Side-chain substitutions in a minibinder against an actinomycete SCP domain-containing protein

The target was an SCP domain-containing protein from Actinomycetes, possibly a single domain of it: MTKKPKPGKPTKKPKETQPPGPSTGDAAEAAVVSLVNIERAKAGCKPLKPSGGLADLAGAFSLDMALRGFFDHTDPDGLTPWDRASAAGITTLGGENIARGQADAEAVMAAWMGSPGHRANILNCDYKTIGVGVQNGLGGPWWTQEFGY

The starting design was a 70-residue minibinder: MSLEERAEREARRPGRGDGARRATVKRFPFDGKTYYAFTIDGPKEKWTRRFESLEEALAFLREERRRYRV

Here is the predicted structure of the unmutated complex.
Amino acid sequence: MTKKPKPGKPTKKPKETQPPGPSTGDAAEAAVVSLVNIERAKAGCKPLKPSGGLADLAGAFSLDMALRGFFDHTDPDGLTPWDRASAAGITTLGGENIARGQADAEAVMAAWMGSPGHRANILNCDYKTIGVGVQNGLGGPWWTQEFGY
Amino acid sequence: MSLEERAEREARRPGRGDGARRATVKRFPFDGKTYYAFTIDGPKEKWTRRFESLEEALAFLREERRRYRV
């Protein structure tokens, strides 16, 4: 892999099918998963497996926060993470971390690991899967982790 | 006072250091079971996690307080 677009740059990915915008942050999302699994290994937990469904859920939520200008687990329609998971047919959701403003995967991971509650989600050894979304834009970036059992 | 109110009060206790934070506990059905979502909404801390009982949530909060004495 030689030419992945950086977050915030609407460029074609190495494969010709990646549209601008929606693919921004793919590398940052993968870096978050990698850093999560580094921290989990230090704690003696098994690595989390990336889940396409959880990634879609996380990406959609990061986008919604950016588009509607809110930063909360409950969206302006009153829907919780479990309401959104149910609507997507996801039955395994166990927790969610969000953050706003960190410029890259290292910064957001440092912030989450420095917060006991966020860290407890990341280091919950009973989780099996993860999805990550990041959305750039004015007031962002908005980061979402979805953890599954 | 309900266990839900006690869990929220415990989570809001001053001394966690980052300004005002909101904590809520919500009972909800999900995938055929009843869960308790514990949601923290502070200026530096926004996470949520489900527990199967309020006793589990309270135990989690007590252990976190013990580890990070203020």
């Amino acid at each position: 892999m030689t030419k992945k677009p950086k977050p915030g740059k609407p460029t074609k990915k190495p494969k010709e099918t990646q549209p601008p915008g929606p693919s921004t942050g793919d590398a940052a999302e993968a870096a978050v998963v990698s850093l999560v699994n580094i921290e989990r290994a230090k704690a003696g937990c098994k690595p989390l497996k990336p889940s396409g469904g959880l990634a879609d859920l996380a990406g959609a939520f990061s986008l919604d926060m950016a588009l509607r200008g809110f930063f909360d687990h409950t969206d302006p329609d009153g829907l919780t993470p479990w309401d959104r998971a149910s609507a997507a047919g996801i039955t395994t959701l166990g927790g969610e971390n969000i953050a706003r403003g960190q410029a890259d995967a290292e910064a957001v991971m440092a912030a989450w690991m420095g917060s006991p509650g966020h860290r407890a989600n990341i280091l919950n050894c009973d989780y099996k899967t993860i999805g990550v979304g990041v959305q750039n834009g004015l007031g962002g970036p908005w980061w979402t982790q979805e953890f599954g059992y | 006072m309900s266990l839900e109110e006690r869990a929220e009060r415990e989570a809001r206790r001053p001394g966690r250091g980052d300004g005002a934070r909101r904590a809520t506990v919500k009972r909800f059905p999900f995938d055929g079971k009843t869960y308790y979502a514990f949601t923290i909404d502070g200026p530096k801390e926004k996470w949520t996690r489900r527990f199967e009982s309020l006793e589990e949530a309270l135990a989690f909060l007590r252990e976190e307080r013990r580890r990070y004495r203020v």

The site centred on a target strand running from Gly94 to Arg100, which paired backbone to backbone with the binder's third strand. Around it lay the target's Trp82, Ala85 and Thr91, a loop carrying Phe71, Asp72 and His73, and the stretch from Ser115 to Asn121. All structures and binding effects described here were predicted by computation, and none was measured. Each mutant was made from the running best, initially the starting design, and compared with it.

Mutant 1 changed tryptophan 47 to serine in the binder's third strand. The tryptophan had rested against the target's Gly117 and His118, with a backbone hydrogen bond to His73. It seemed from the prediction that the substitution left affinity far higher. Serine kept those contacts, hydrogen bonded to the target's Asn97, Asn121 and Gly117 backbone, and added a bond from its own backbone to His118. Binder Lys44 also paired with target Arg100. A small hydroxyl probably suited this polar recess better than a bulky ring, letting the strands pair further. This mutant became the running best.

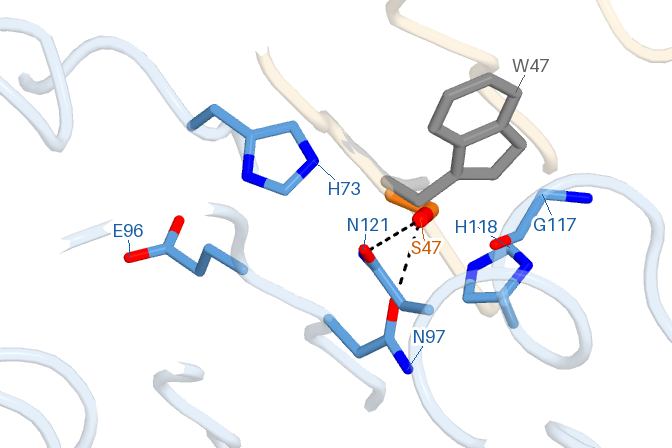
Tryptophan 47 (gray) to serine (orange), with target residues in blue, including Asn97, Gly117, His118 and Asn121. These views use one predicted model apiece and draw its polar contacts as dashes; a bond that most other predictions lack is treated as absent in the text.

Mutant 2 changed alanine 7 to leucine in the first helix, where the alanine had touched target Met113. Against the running best, predicted binding came out worse. Leucine found no lasting partner, and binder Ile40 lost contact with target Pro116. The larger side chain may have shifted how the binder sat, and alanine was retained.

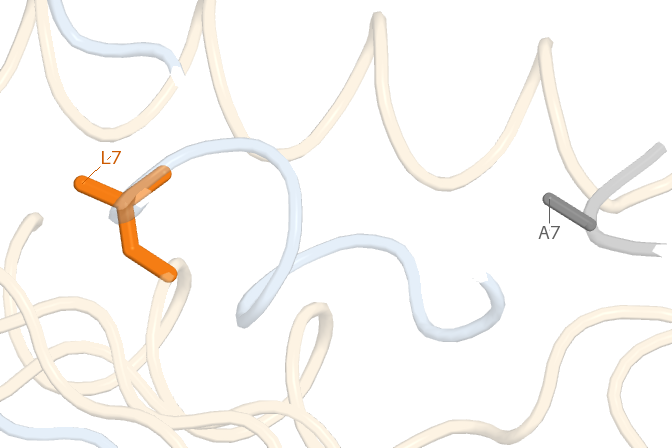
Alanine 7 to leucine, with the old binder laid onto the new pose and no target residue near enough to draw.

Mutant 3 combined proline 14 to leucine with lysine 46 to serine. The proline, in the first helix, had made no consistent target contact. The lysine, in the third strand, had lain against the target's Phe71, Asp72, His73 and Ile98. Under this variant, interaction with the target was predicted to be favoured. Ser46 kept the backbone hydrogen bonds, gave up Asp72 and gained a side-chain hydrogen bond to His73, while Leu14 stayed out of the interface. The new bond may have helped, as may removing a proline from a helix, but neither substitution was tested alone. Both were carried forward.

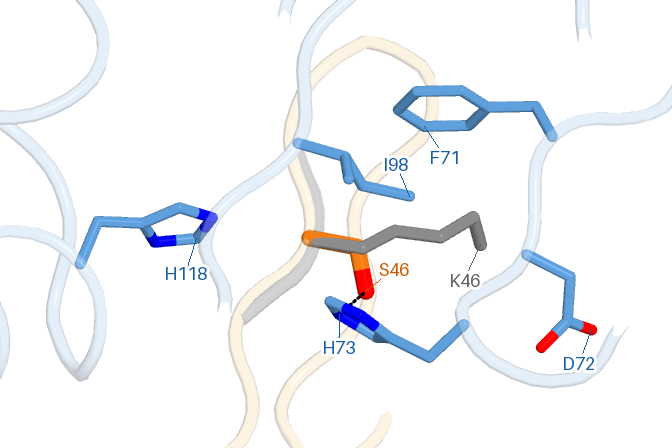
Lysine 46 to serine, with target Phe71, Asp72, His73, Ile98 and His118.

Mutant 4 changed arginine 49 to serine in the third strand, where the arginine had leaned on target Asn124. Per the model, binding moved sharply downward. Serine hydrogen bonded to target Asn121, but binder Phe30 and Asp31 lost target Thr91, and binder Arg50 lost target Tyr149. These losses suggested a shift at that end of the interface, which new contacts elsewhere did not repay. Arg49 was kept.

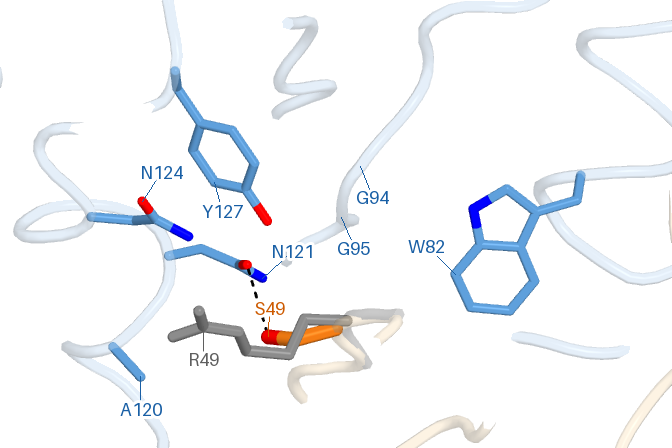
Arginine 49 to serine, with target residues including Asn121, Asn124 and Tyr127.

Mutant 5 paired glutamate 45 to lysine with arginine 50 to tyrosine, both in the third strand. The glutamate had touched target His118. The arginine had lain against the target's Trp82, Gly94 and Tyr149 and hydrogen bonded to the backbones of Leu93 and Gly94. Together the substitutions greatly weakened predicted affinity. The binder could no longer be placed reliably, so no new contacts could be read. The charge reversal, the loss of arginine's contacts or both could have been responsible, and neither substitution was kept.

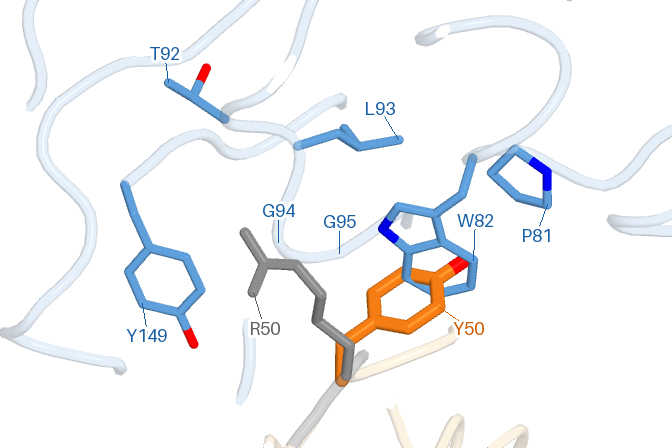
Arginine 50 to tyrosine, laid onto the earlier design's pose, with target residues including Trp82, Leu93, Gly94 and Tyr149.

Mutant 6 changed lysine 44 to methionine in the loop before the third strand. The lysine's backbone had hydrogen bonded to the target's Arg100 and Gln102. The substitution appeared to leave computed affinity about where it was. Methionine preserved both bonds and added packing against Arg100. The position seemed to work mainly through its backbone, and the running best was unchanged.

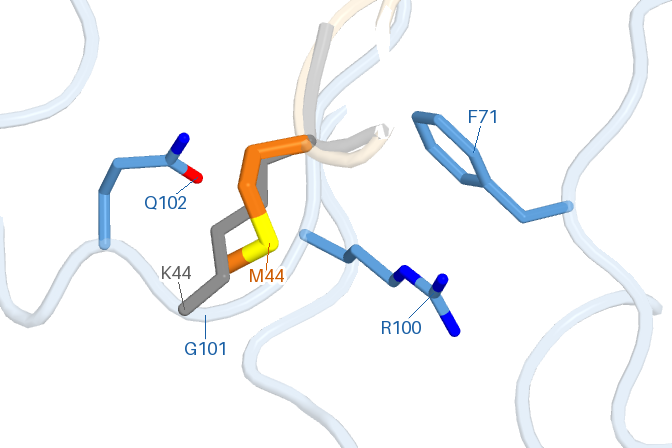
Lysine 44 to methionine, with target Phe71, Arg100, Gly101 and Gln102.

Mutant 7 combined arginine 21 to tryptophan, in the first strand, with glutamate 64 to tyrosine, in the second helix. The arginine had only grazed the target's Ser115 and Pro116, and the glutamate its Pro116, Gly117 and Ala120. Set beside the running best, the pair was predicted to bind worse. Trp21 settled against target Ser115 and His118, while Tyr64 met Pro116 and Ala120 and hydrogen bonded to the Pro116 backbone. However, binder Ser46 lost its backbone bond to His118, and binder Ser47 and Ile40 lost packing on Gly117 and Pro116, respectively. One or both rings may have crowded the existing fit, and the pair was dropped.

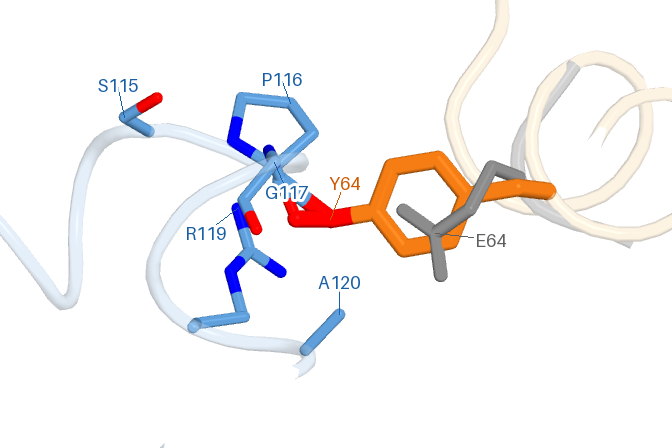
Glutamate 64 to tyrosine, with target Ser115, Pro116, Gly117, Arg119 and Ala120.

Mutant 8 changed threonine 48 to alanine in the third strand. The threonine had touched the target's His73 and Trp82, with backbone hydrogen bonds to Glu96 and Asn121. With alanine there, the modelled interaction was essentially unaffected. All those contacts survived, which suggested that threonine's hydroxyl and branching added little. The running best kept Thr48.

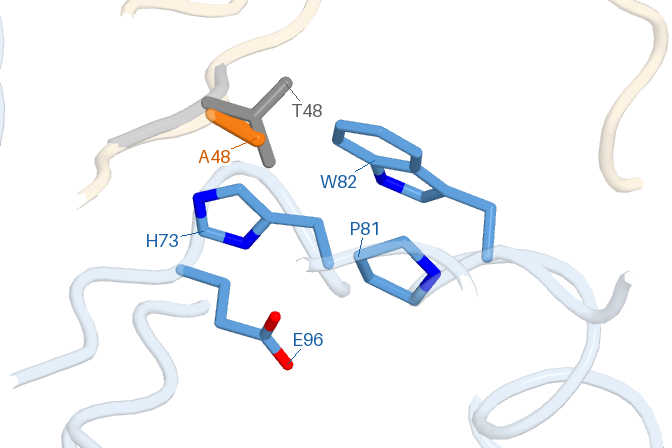
Threonine 48 to alanine, with target His73, Pro81, Trp82 and Glu96.

Mutant 9 changed phenylalanine 30 to aspartate in the first strand, where the ring had covered the target's Trp82, Ala85 and Thr91. In the model, binding fell relative to the running best. Aspartate lost that packing and sat near the like charge of target Asp83, and binder Arg50 lost its hydrogen bond to target Leu93. Uncovering a largely nonpolar patch and adding repulsion probably both cost something. Phe30 stayed.

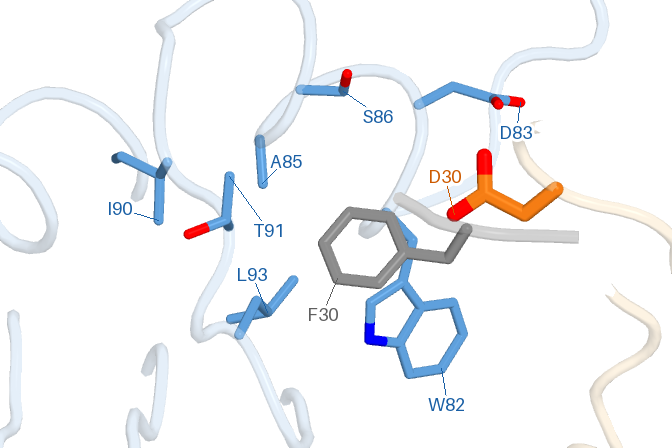
Phenylalanine 30 to aspartate, with target residues including Trp82, Asp83, Ala85 and Thr91.

Mutant 10 changed aspartate 18 to valine in the first helix, where the aspartate had had no stable partner on the target. The substitution improved predicted affinity. Valine packed against target Pro116, and binder Arg22 formed a salt bridge with target Asp72, although binder Ser46 lost contact with target Phe71. A nonpolar side chain was probably a better neighbour for the proline ring than a carboxylate, which prefers to stay in water. This mutant became the running best.

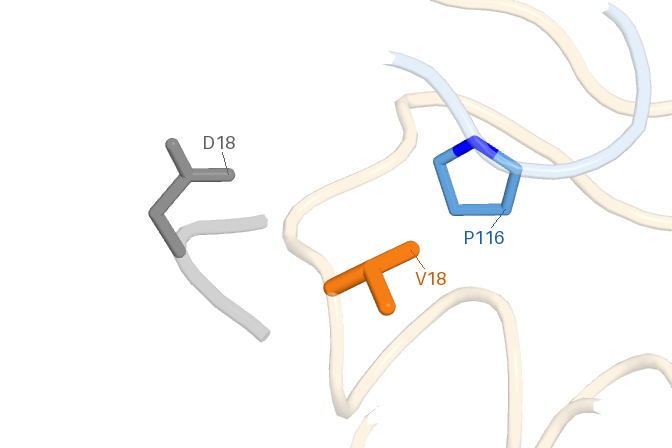
Aspartate 18 to valine beside target Pro116, with the old binder laid onto the new pose.

Mutant 11 changed proline 43 to tyrosine in the loop before the third strand. The proline had just brushed the target's Phe71 and Arg100. Predicted affinity seemed to remain much as before. The new residue made a backbone hydrogen bond to Arg100, but its ring found nothing to pack against, perhaps explaining the lack of benefit. It was not adopted.

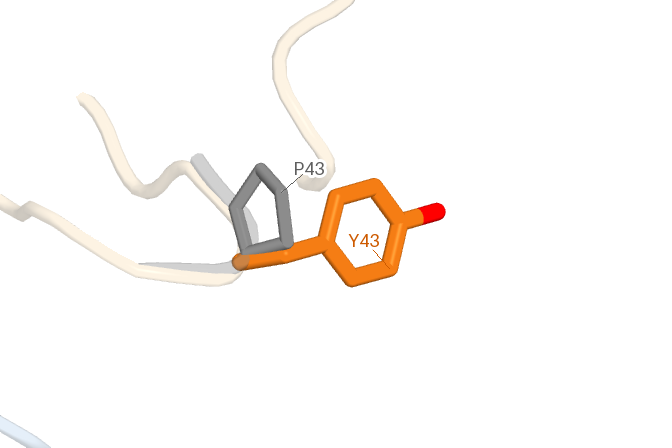
Proline 43 to tyrosine, with no target residue near enough to draw.

Mutant 12 changed lysine 44 to arginine, at the loop position whose backbone bonded to target Arg100 and Gln102. Compared with the running best, computed binding was about equivalent. The Arg100 pairing persisted and the Gln102 bond disappeared. As with methionine, side-chain identity seemed to matter little, and lysine remained.

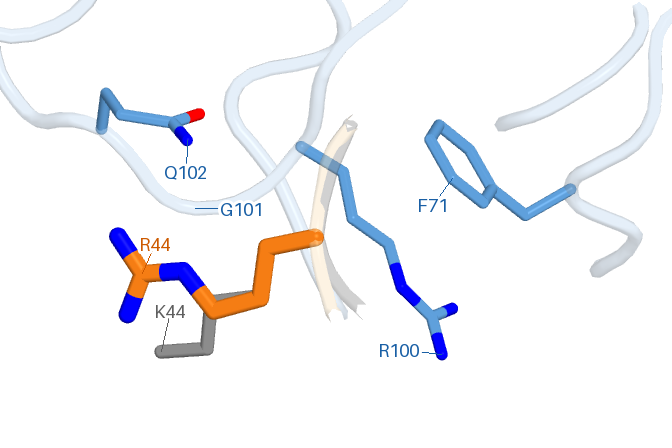
Lysine 44 to arginine, with target Phe71, Arg100, Gly101 and Gln102.

Mutant 13 changed isoleucine 40 to histidine in the second strand, where the isoleucine had rested on target Pro116. Under this variant, interaction was predicted to be disfavoured. Histidine still touched Pro116, but binder Ser47 lost its hydrogen bond to target Asn97, binder Lys44 lost its bond to target Gln102, and binder Glu45 changed packing partners. The flat, polar ring may have fitted less well and displaced the neighbouring strand. Ile40 was retained.

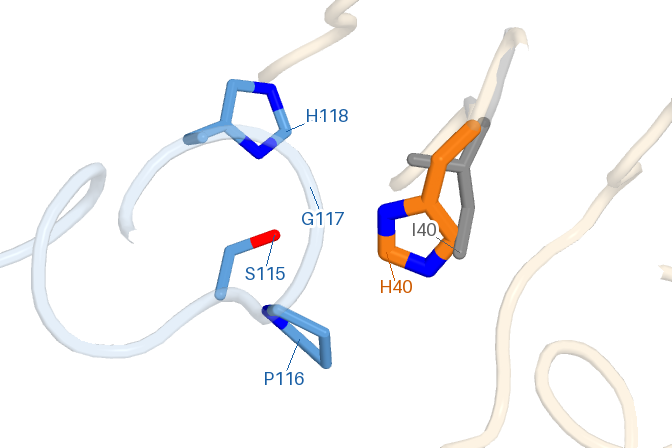
Isoleucine 40 to histidine, with target Ser115, Pro116, Gly117 and His118.

Mutant 14 changed threonine 48 to serine, removing a methyl group from the side chain that met target His73 and Trp82. Per the model, binding moved neither clearly up nor down. Serine preserved that packing and the backbone bonds to target Glu96 and Asn121. Together with the alanine result, this pointed to a mainly backbone role that several small residues could fill. Threonine stayed in place.

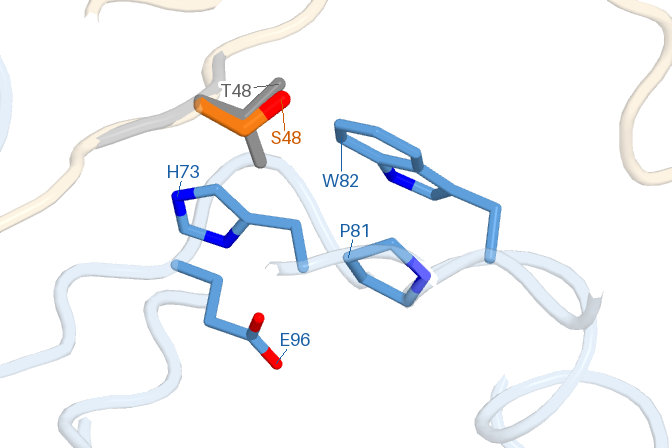
Threonine 48 to serine, with target His73, Pro81, Trp82 and Glu96.

Mutant 15 changed arginine 50 to asparagine. The arginine had stretched across the target's Trp82, Gly94 and Tyr149, pairing with Gly94 and hydrogen bonding to the Leu93 backbone. The substitution severely weakened expected affinity, and no dependable bound arrangement emerged. Asparagine was probably too short to supply the same packing and hydrogen bonding. Replacing Arg50 alone could therefore undo the modelled interface, consistent with mutant 5, though the share of Lys45 in that result stayed unknown. Arg50 was kept.

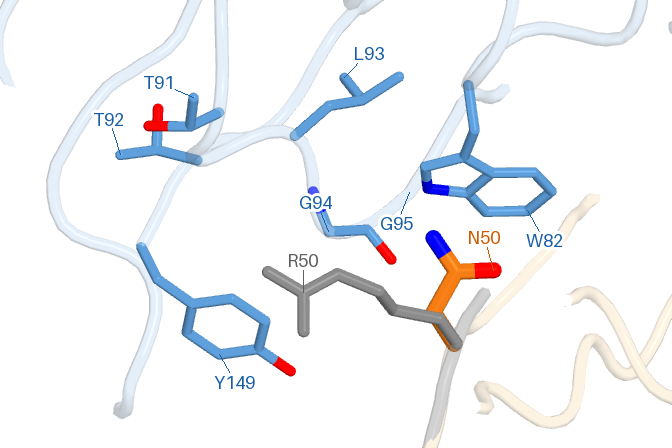
Arginine 50 to asparagine, laid onto the earlier design's pose, with target residues including Trp82, Leu93, Gly94 and Tyr149.

Mutant 16 changed phenylalanine 30 to tryptophan, over the target's Trp82, Ala85 and Thr91. This appeared to leave modelled affinity roughly where it was. Tryptophan packed against target Trp82, Thr91 and Leu93 and hydrogen bonded to Ser86 and the Trp82 backbone. Read alongside the aspartate result, this suggested that covering the patch mattered and that either ring sufficed. The running best was unchanged.

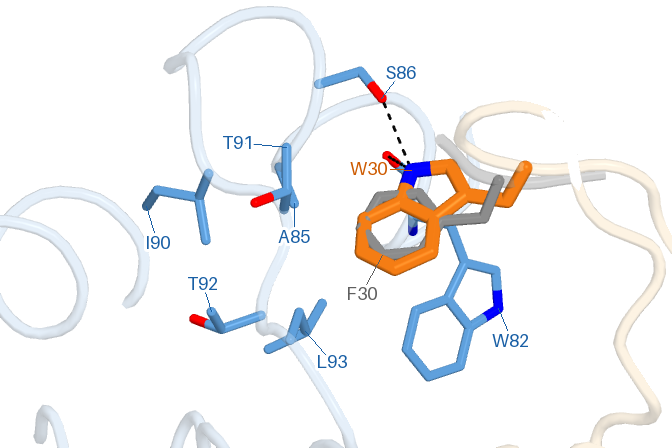
Phenylalanine 30 to tryptophan, with target residues including Trp82, Ser86, Thr91 and Leu93.

Mutant 17 changed glutamate 45 to threonine in the third strand, where the glutamate now touched target Ala99 and His118. Against the running best, predicted binding came out about level. Threonine packed against target Trp112 and His118 and hydrogen bonded to the latter. The negative charge thus seemed dispensable, but the substitution was not carried forward.

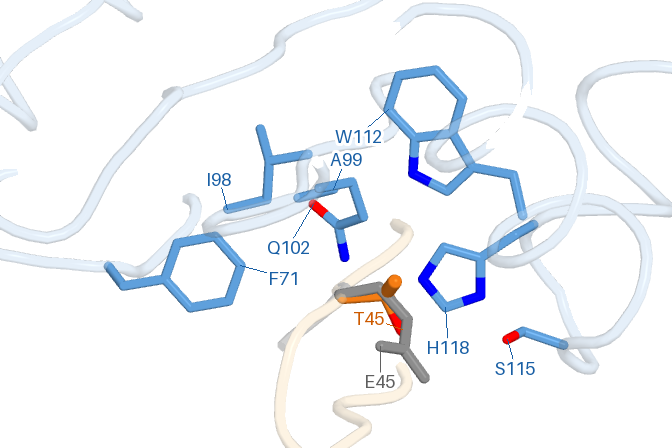
Glutamate 45 to threonine, with target residues including Ala99, Trp112 and His118.

Mutant 18 changed arginine 22 to alanine in the first strand, where the arginine had formed a salt bridge with target Asp72. Under this variant, the computed interaction was largely unaffected. Alanine made no lasting contact, so the bridge probably contributed little, as is common when water competes for both charges. Arg22 remained.

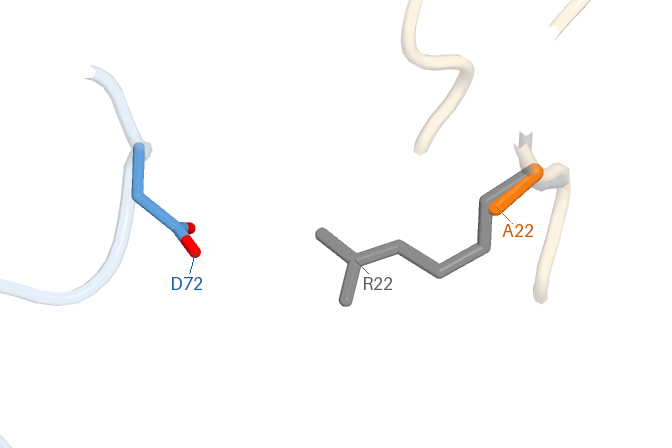
Arginine 22 to alanine, with target Asp72.

The overall best was mutant 10, which carried proline 14 to leucine, aspartate 18 to valine, lysine 46 to serine and tryptophan 47 to serine. Its interface was modelled with confidence, and it was predicted to bind far better than the starting design.

Its sequence was: MSLEERAEREARRLGRGVGARRATVKRFPFDGKTYYAFTIDGPKESSTRRFESLEEALAFLREERRRYRV

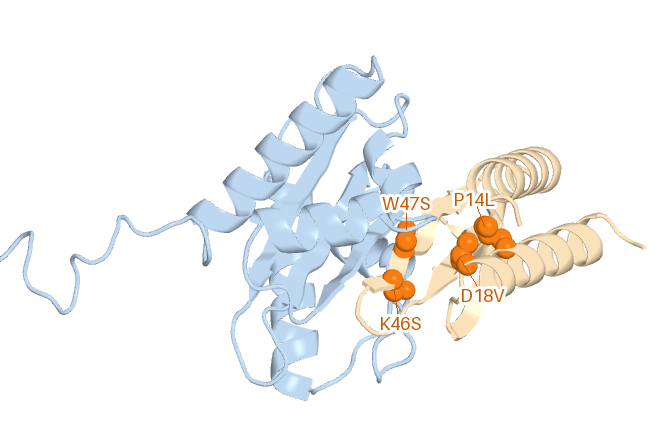
The whole final complex, with the target pale blue, the binder pale orange and side chains that differ from the start as orange spheres.

The predictions favoured a binder whose residues 44 to 50 paired with the target strand from Gly94 to Arg100. A small hydrogen-bonding side chain suited binder position 47, facing target Asn97 and Asn121. Serine also fitted at 46, though its benefit could not be separated from that of Leu14. Arginine was strongly preferred to the alternatives tried at 49 and 50, whereas threonine, alanine and serine all served at 48. Around that strand, the predictions favoured an aromatic ring at binder position 30, over target Trp82, and branched nonpolar side chains at 18 and 40, against target Pro116.

Binder positions 22, 43, 44 and 45 tolerated the single substitutions tried. The changes to avoid were shortening Arg49 or Arg50, placing an acid near target Asp83, and putting tryptophan at binder position 47, histidine at 40, leucine at 7, or large rings at 21 and 64 together. Added contacts often brought no predicted gain, particularly when they came at the expense of those along the paired strand.